# Antibody variants against an HTH cro/C1-type domain protein

A glutamate flanked by an isoleucine and a valine, just past the end of a helix, marks the site studied here on an HTH cro/C1-type domain-containing protein. The binder was an antibody Fv. All structures, and all verdicts on whether binding rose or fell, came from computation rather than measurement.

Target sequence: MEDGKAYKMNLELIKKARIEKGDSLQKMVNLIEVLDKTKYYRRENGIINFKPEEIPLIAHILEIPLEKMFIKVSKKEIHCSK

Starting antibody: VH: QVQLKQSDAELVKPGASVKISCKASGYTFTWRFAHWVKQKPEQGLDWIGYIFIDISFTKYNEKFKDKVTLTADKSSSTASMHLNSLTSEDSAVYFCKRRLGTIEYWGQGTTLTVSS VL: DILMTQSHKFMSTSVGDRVSITCKASQDIEKLLAWYQQKPGRSPKVLIYSASNRETGVPDRFTGSGSGTDFTLTISNVQSEDLTDYFCQQSDDFPWTFGVGTKLELK

Backbone model:
Amino acid sequence: MEDGKAYKMNLELIKKARIEKGDSLQKMVNLIEVLDKTKYYRRENGIINFKPEEIPLIAHILEIPLEKMFIKVSKKEIHCSK
Amino acid sequence: QVQLKQSDAELVKPGASVKISCKASGYTFTWRFAHWVKQKPEQGLDWIGYIFIDISFTKYNEKFKDKVTLTADKSSSTASMHLNSLTSEDSAVYFCKRRLGTIEYWGQGTTLTVSS
Amino acid sequence: DILMTQSHKFMSTSVGDRVSITCKASQDIEKLLAWYQQKPGRSPKVLIYSASNRETGVPDRFTGSGSGTDFTLTISNVQSEDLTDYFCQQSDDFPWTFGVGTKLELK
Repeated sequence: MEDGKAYKMNLELIKKARIEKGDSLQKMVNLIEVLDKTKYYRRENGIINFKPEEIPLIAHILEIPLEKMFIKVSKKEIHCSK
Repeated sequence: QVQLKQSDAELVKPGASVKISCKASGYTFTWRFAHWVKQKPEQGLDWIGYIFIDISFTKYNEKFKDKVTLTADKSSSTASMHLNSLTSEDSAVYFCKRRLGTIEYWGQGTTLTVSS
Repeated sequence: DILMTQSHKFMSTSVGDRVSITCKASQDIEKLLAWYQQKPGRSPKVLIYSASNRETGVPDRFTGSGSGTDFTLTISNVQSEDLTDYFCQQSDDFPWTFGVGTKLELK
């Protein structure tokens, strides 16, 4: 039962939702307060992971159901990242 | 004009509990985070934690997690801090603070005195 | 926790002088630093955010500079109302932490 399922953040949905709400990066970080523009940019673009405590805040602000914040990854994708 | 009004000063006995409130007025759309800060006389400031009012999501400084409980009532724009099992080490001025857009707002502070 | 060090608890100056208050972070915090002023019996007031940006209504004699670990608040043409407490705060990681403060006094 190891890693038959692995999940990553649905960064495309997050970015799409932000753009659809008309939120610039600066407007987004003003709403979040706990991330600055650079930290948010890095997360939204997959340079570094969102921390678990950030996920409920982002989901609520962008009106994304929490379960849609994640997508399942294939075993190939996991191996390639190593 | 945005204002954060905190509850009045408290004088309490050791072992008691207290609730300090912070009510926002003058903004209705974007007060989402309330941060709490402790200041002891002639000492620095300690960040206690925040509550994200929209969903009552909390983050605590580990130093305070067993002492403090943060709550909020969105309909009244009020955030509250509950302190339990008070000792003289809890005597301090407590502030709530909030950023609205790029402007930072602080409550006037609530003085808590724990005296035997 | 990120330690914020203000090396001088007290600094003496005269009205009209230029003074610089320093703050050092125990790790790289980029520019995620704010400077606060606090007068006795009052709540803190932010002067500078993001290391160098003045808050609305703050006189231009207050200047913030630095990045990484070393930060400076400079007050040019010190006024009598500036003779009070100043402290830094990092917002790079939780818990947010403050310097212990520097009290600016009349020489």

Residues are numbered sequentially along each chain, not by an antibody numbering scheme. In the starting model, heavy-chain residues covered target I32, E33 and V34 and a helix bearing target E53, L57 and H60. The light chain reached target V34, D36, K39, R42 and K51. Each variant was made from the running best and compared with it.

## 1. Heavy-chain F33Q and R99Y, light-chain F94I

The interface after heavy-chain F33Q and R99Y with light-chain F94I was predicted to be less stable. Heavy-chain F33 (CDR-H1) had packed against target I32, E33, V34 and L57, while R99 (CDR-H3) grazed target E33. Light-chain F94 (CDR-L3) had rested on target V34. Glutamine may suit this largely hydrophobic patch poorly, but the variant had no reliable pose and the mutations could not be separated.

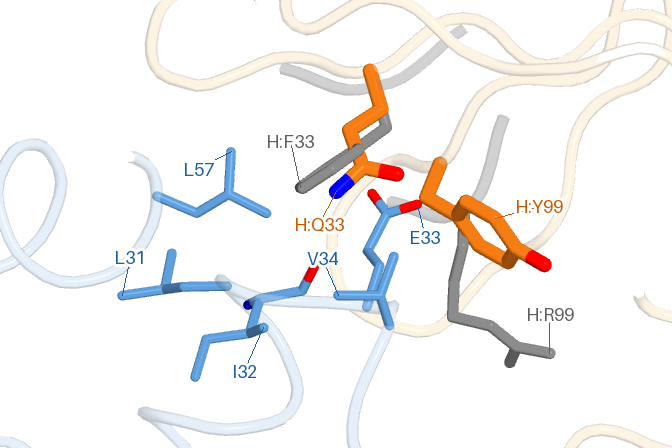
Heavy-chain F33Q and R99Y laid onto the earlier pose near target I32, E33, V34 and L57, with old side chains gray, new ones orange and target residues blue. These views use one predicted model apiece and draw its polar contacts as dashes; the text goes by what most predictions agree on, which may be fewer bonds.

## 2. Heavy-chain F33V and R99K

In the heavy-chain F33V and R99K variant, the modelled hold on the target was weaker, and the pose was uncertain. Lysine kept the positive charge that had lain near target E33. Valine is hydrophobic but short, and possibly could not span target I32 and L57 as the ring had.

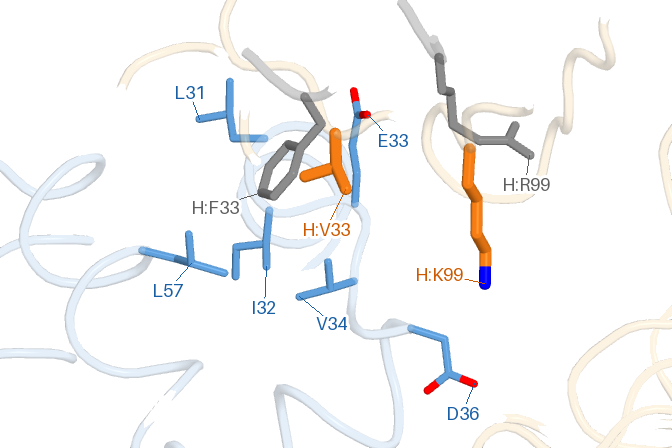
Heavy-chain F33V and R99K near target I32, E33, V34 and L57.

## 3. Heavy-chain D54E

In the heavy-chain D54E variant, predicted recognition of the target was poorer. The CDR-H2 aspartate had packed against target H60 and hydrogen-bonded to it. Glutamate carries the same charge on a longer arm and may have fitted less well, although no dependable pose was available to check this.

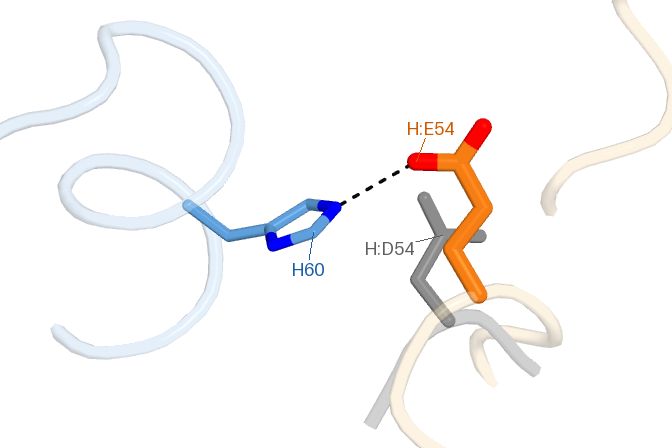
Heavy-chain D54E beside target H60.

## 4. Heavy-chain I55S and R98G

The heavy-chain I55S and R98G variant was predicted to bind less well than the running best. I55 (CDR-H2) had lain against target P56 and H60, and R98 (CDR-H3) had formed a salt bridge with target E33. Losing either the nonpolar surface or the charge could explain the result, and the new arrangement was unresolved.

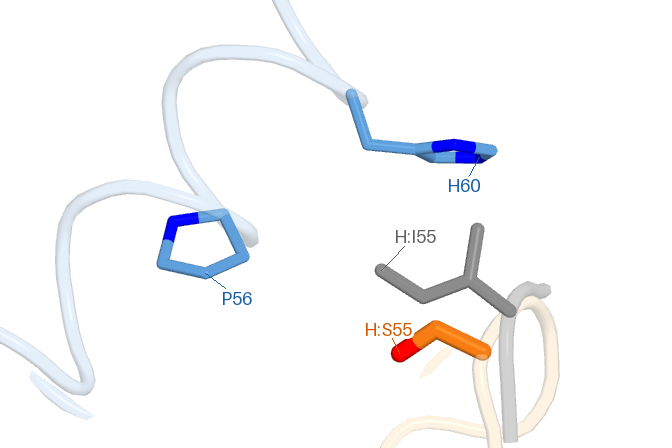
Heavy-chain I55S near target P56 and H60.

## 5. Heavy-chain F33K, light-chain D93Y

Combining heavy-chain F33K with light-chain D93Y seemed, in the prediction, to hurt. The first put a charge where a ring had met target I32, V34 and L57. The second removed the CDR-L3 acid that had paired with target K51. Either could have been costly, and no clear pose emerged.

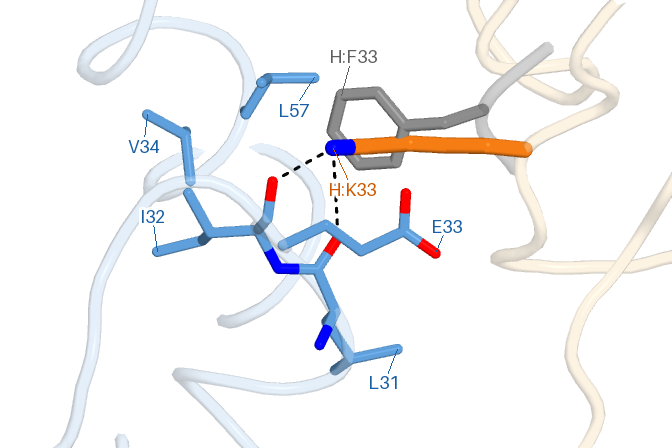
Heavy-chain F33K near target I32, E33, V34 and L57.

## 6. Heavy-chain R32K and R99S, light-chain F94Y

With heavy-chain R32K and R99S and light-chain F94Y, computed binding went down. Heavy-chain R32 (CDR-H1) had made no consistent contact. Serine removed a positive charge near target E33, and tyrosine added a hydroxyl to the ring that had touched target V34. With the pose in doubt, the cause remained open.

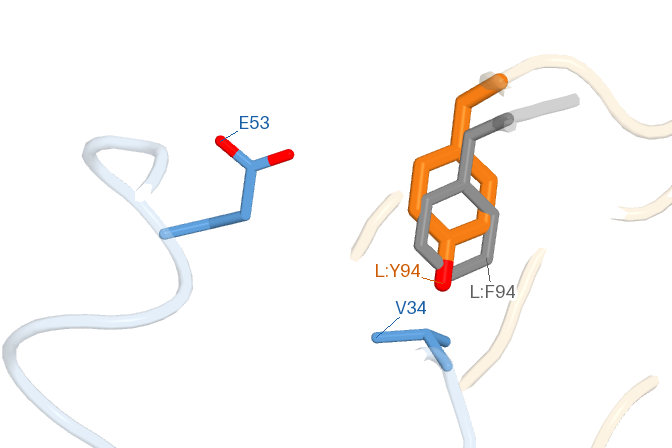
Light-chain F94Y near target V34 and E53.

## 7. Heavy-chain F33M

After heavy-chain F33M, the modelled interface was plausibly less stable, and the antibody could not be placed with confidence. Methionine is nonpolar and similar in size to phenylalanine, but flexible. Because this mutation stood alone, it suggested that the patch around target I32 and L57 preferred the shape of a flat, rigid phenyl ring.

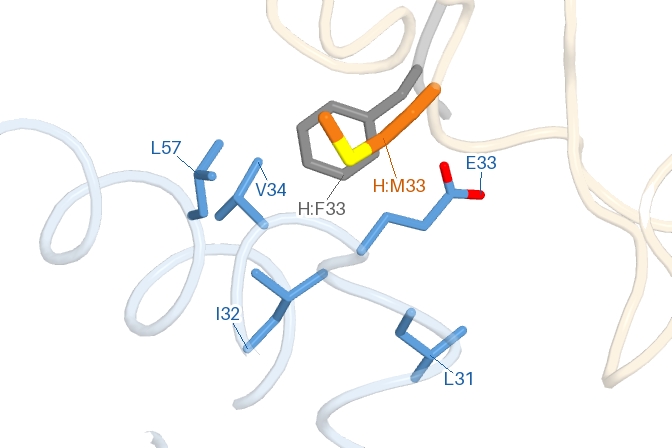
Heavy-chain F33M near target I32, E33, V34 and L57.

## 8. Heavy-chain W31Q

In the heavy-chain W31Q variant, the predicted hold on the target was stronger, and it became the running best. The CDR-H1 tryptophan had made no lasting contact. Glutamine brushed target E33, and heavy-chain R99 gained a salt bridge to that glutamate. A slimmer, polar side chain may have let the loops settle around the acid.

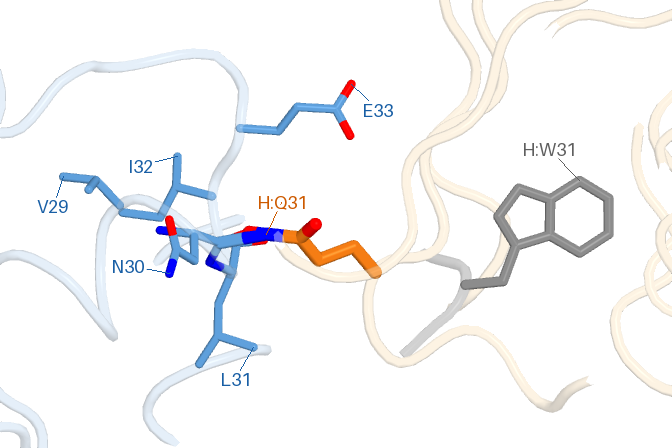
Heavy-chain W31Q near target N30, L31 and E33.

## 9. Heavy-chain D54Y, light-chain L32F

With heavy-chain D54Y and light-chain L32F, computed recognition was far poorer. The aspartate had hydrogen-bonded to target H60, and the CDR-L1 leucine had packed against target D36 and K39. Either bulky ring may have crowded its polar neighbours, but no trustworthy pose showed whether it did.

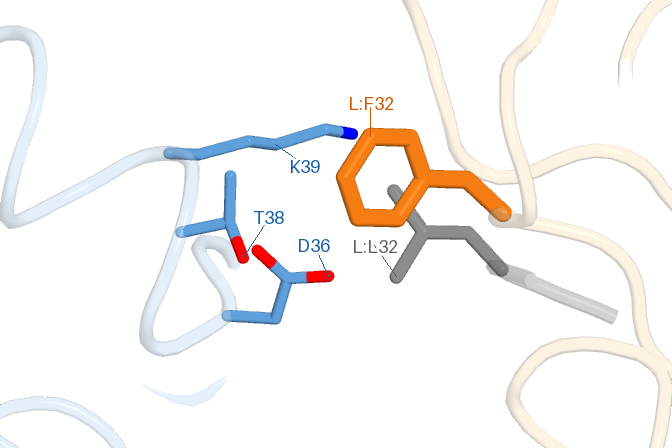
Light-chain L32F near target D36, T38 and K39.

## 10. Heavy-chain F57W, light-chain L32P

The variant with heavy-chain F57W and light-chain L32P was a better predicted binder than the running best, and replaced it. The CDR-H2 tryptophan kept the packing on target E53, P56 and L57 and added a hydrogen bond to the E53 backbone, which a phenyl ring cannot donate. Proline only skimmed target D36.

Heavy-chain R99 lost its salt bridge, heavy-chain K59 stopped packing on target E53, and light-chain E30 no longer lay close to the like-charged target D36. The new hydrogen bond and the eased repulsion may both have contributed.

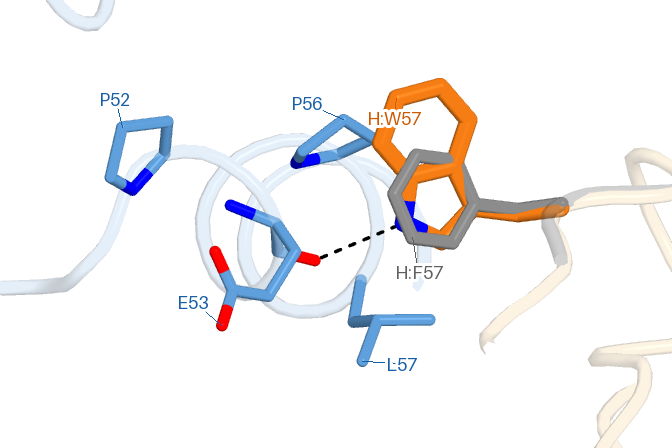
Heavy-chain F57W near target E53, P56 and L57.

## 11. Heavy-chain F33W, light-chain E30M and F94Y

Heavy-chain F33W together with light-chain E30M and F94Y appeared to hurt modelled binding greatly, leaving no credible pose. Tryptophan may have been too large for the space between target I32 and L57. However, methionine also removed the CDR-L1 acid that had paired with target R42, and tyrosine added polarity near target V34.

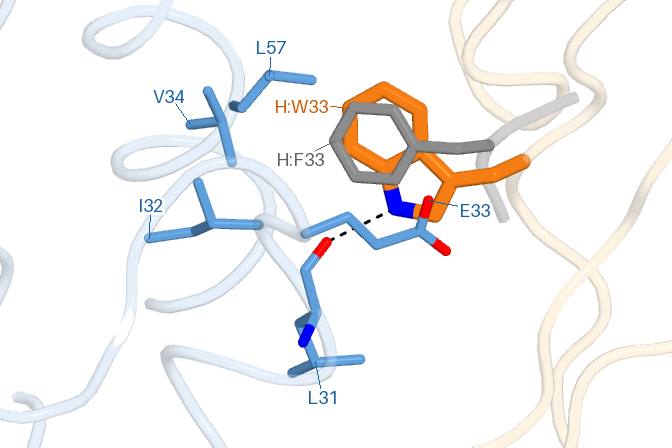
Heavy-chain F33W near target I32, E33, V34 and L57.

## 12. Heavy-chain Y50L, F52H and L100V

With heavy-chain Y50L, F52H and L100V, predicted binding went up, and all three were carried forward. In CDR-H2, L50 still packed on target V34, while H52 only grazed target L57 and H60, where phenylalanine had packed on both and on I61. Position 100 (CDR-H3) had no stable contact before or after.

Heavy-chain W57 took up packing on target V34 as heavy-chain F33 gave it up. Heavy-chain D54 left target H60, and light-chain D92 came near the like-charged target D36. The smaller side chains may have let the antibody reseat itself, but these contacts did not clearly explain the gain.

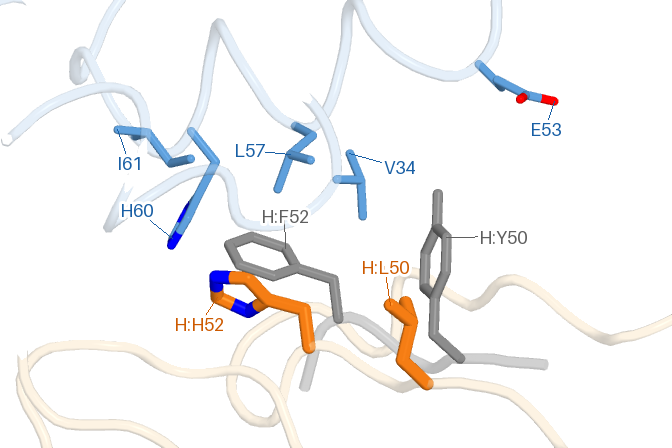
Heavy-chain F52H and Y50L near target V34, L57, H60 and I61.

## 13. Heavy-chain Q31D

The interface after heavy-chain Q31D was computed to be less stable. In the running best, glutamine had come to pack on target N30 and L31 and to hydrogen-bond with E33 and the N30 backbone. Aspartate lost these contacts and brought a negative charge close to target E33, probably replacing attraction with repulsion.

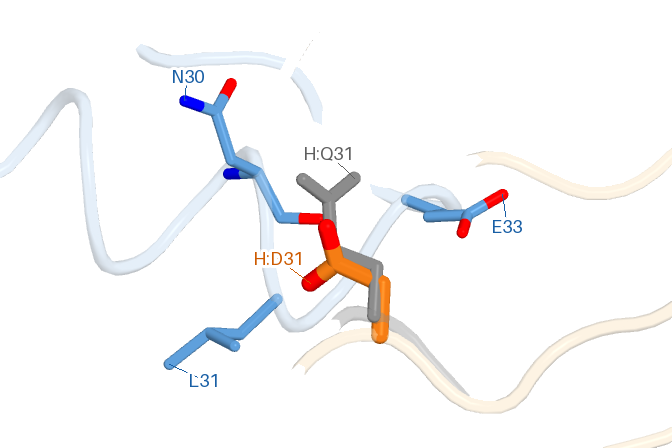
Heavy-chain Q31D near target N30, L31 and E33.

## 14. Light-chain E30S and F94L

In the light-chain E30S and F94L variant, the modelled hold was stronger, making it the running best. The glutamate had by then only brushed target T38 and R42, and serine instead brushed target D36. Leucine gave up the packing on target V34, and heavy-chain Q31 stopped packing on target L31. Removing an acid near target D36 may have helped, though the contacts offered no clear explanation.

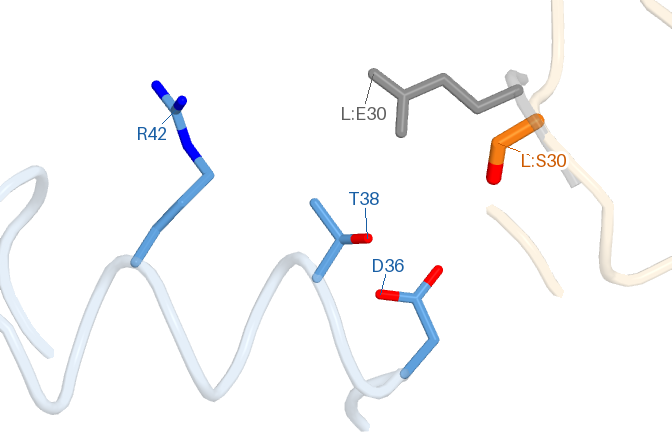
Light-chain E30S near target D36, T38 and R42.

## 15. Heavy-chain W57I

In the heavy-chain W57I variant, predicted recognition was much poorer, and the pose became unreliable. Tryptophan had covered target V34, E53 and L57 and hydrogen-bonded to the E53 backbone. Isoleucine offers neither a broad face nor a side-chain donor, which probably accounted for the loss.

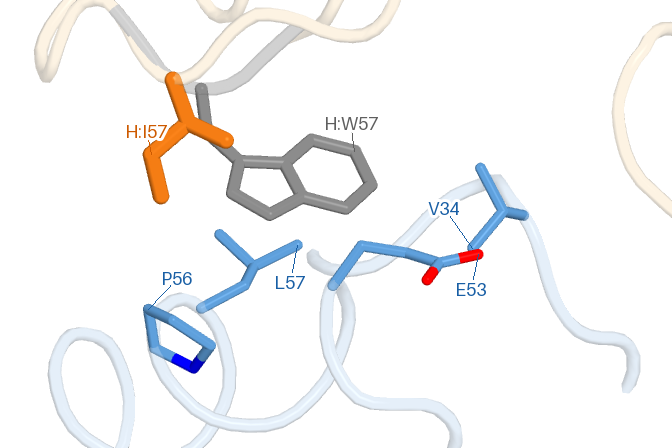
Heavy-chain W57I near target V34, E53, P56 and L57.

## 16. Heavy-chain R99K, light-chain P32L

The variant with heavy-chain R99K and light-chain P32L was expected to bind better than the running best, and took its place. Lysine touched target E33 only lightly, as arginine had. The restored leucine packed on target D36, which proline had scarcely reached. That packing was the likelier source of the gain, although it was not tested alone.

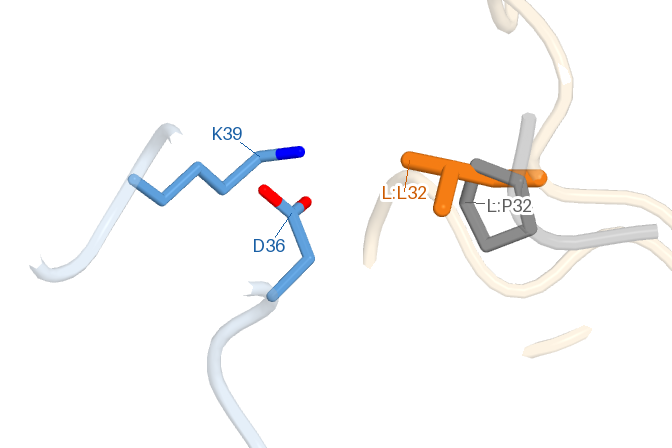
Light-chain P32L near target D36 and K39.

## 17. Heavy-chain H52N

The heavy-chain H52N change seemed to hurt predicted binding severely. Asparagine made the same glancing contacts with target L57 and H60 as histidine, and heavy-chain Q31 lost its packing on target N30. So small a shift did not explain so large a drop. A ring here, whether histidine or phenylalanine, may support the neighbouring loops.

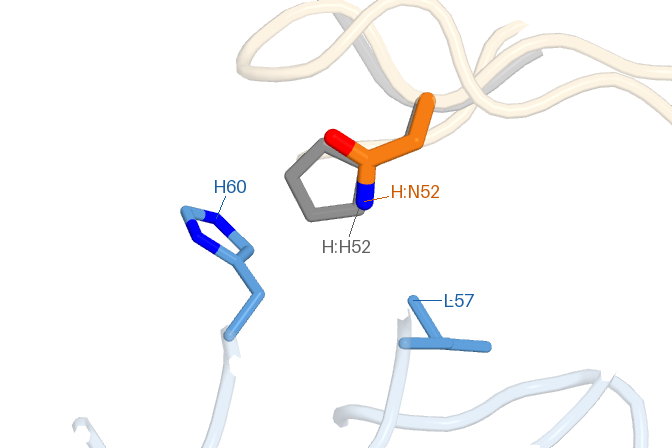
Heavy-chain H52N near target L57 and H60.

## 18. Heavy-chain Q31G and F33N, light-chain L32F

With heavy-chain Q31G and F33N and light-chain L32F, computed binding fell sharply. Glycine lost the hydrogen bonds to target N30 and E33 and merely grazed L31. Asparagine traded packing on target I32, E33 and L57 for a hydrogen bond to the I32 backbone. Light-chain F32 still packed on target D36.

Heavy-chain L50 left target V34, and light-chain D92 lost its salt bridge to target K39. Renewed contacts of heavy-chain H52 with target L57, and of heavy-chain D54 with target H60, evidently did not compensate. The CDR-H1 losses were a plausible cause, though not an isolated one.

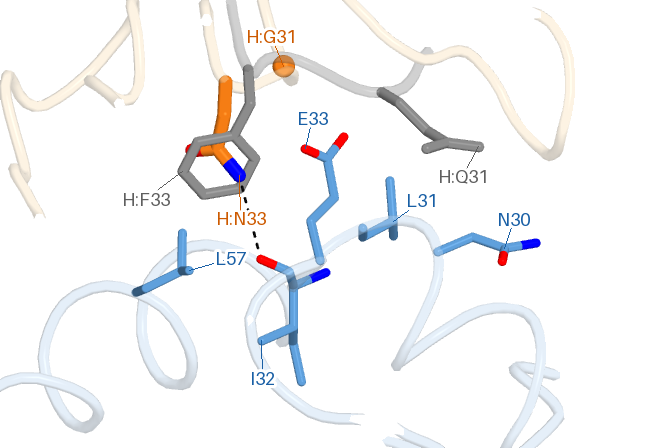
Heavy-chain F33N and Q31G near target N30, I32, E33 and L57.

## The best design and the target's preferences

Variant 16 was the best overall, with a confidently modelled interface and predicted binding far better than at the start. It carried heavy-chain W31Q, Y50L, F52H, F57W, R99K and L100V, and light-chain E30S and F94L.

Final antibody: VH: QVQLKQSDAELVKPGASVKISCKASGYTFTQRFAHWVKQKPEQGLDWIGLIHIDISWTKYNEKFKDKVTLTADKSSSTASMHLNSLTSEDSAVYFCKRKVGTIEYWGQGTTLTVSS VL: DILMTQSHKFMSTSVGDRVSITCKASQDISKLLAWYQQKPGRSPKVLIYSASNRETGVPDRFTGSGSGTDFTLTISNVQSEDLTDYFCQQSDDLPWTFGVGTKLELK

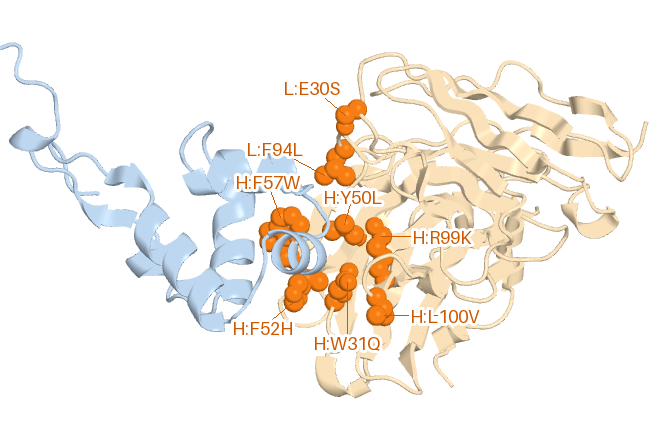
The final complex, with the target pale blue, the binder pale orange and side chains that differ from the start as orange spheres.

The predictions favored hydrophobic cover for target I32, V34 and L57, supplied by heavy-chain F33, L50 and W57 and light-chain W96. Tryptophan at heavy-chain 57 also hydrogen-bonded to the target E53 backbone. Around target N30 and E33, they favored a neutral hydrogen-bonding side chain at heavy-chain 31, with heavy-chain H35 also bonding to E33. At the margins, heavy-chain K59 paired with target E53 and light-chain D92 with target K39, while heavy-chain I55 packed on target H60 and light-chain L32 on target D36.

The predictions argued against an acid at heavy-chain 31, asparagine at heavy-chain 52 and isoleucine at heavy-chain 57. They also favored keeping heavy-chain F33, since every variant that replaced it fared worse, although only methionine was tested alone.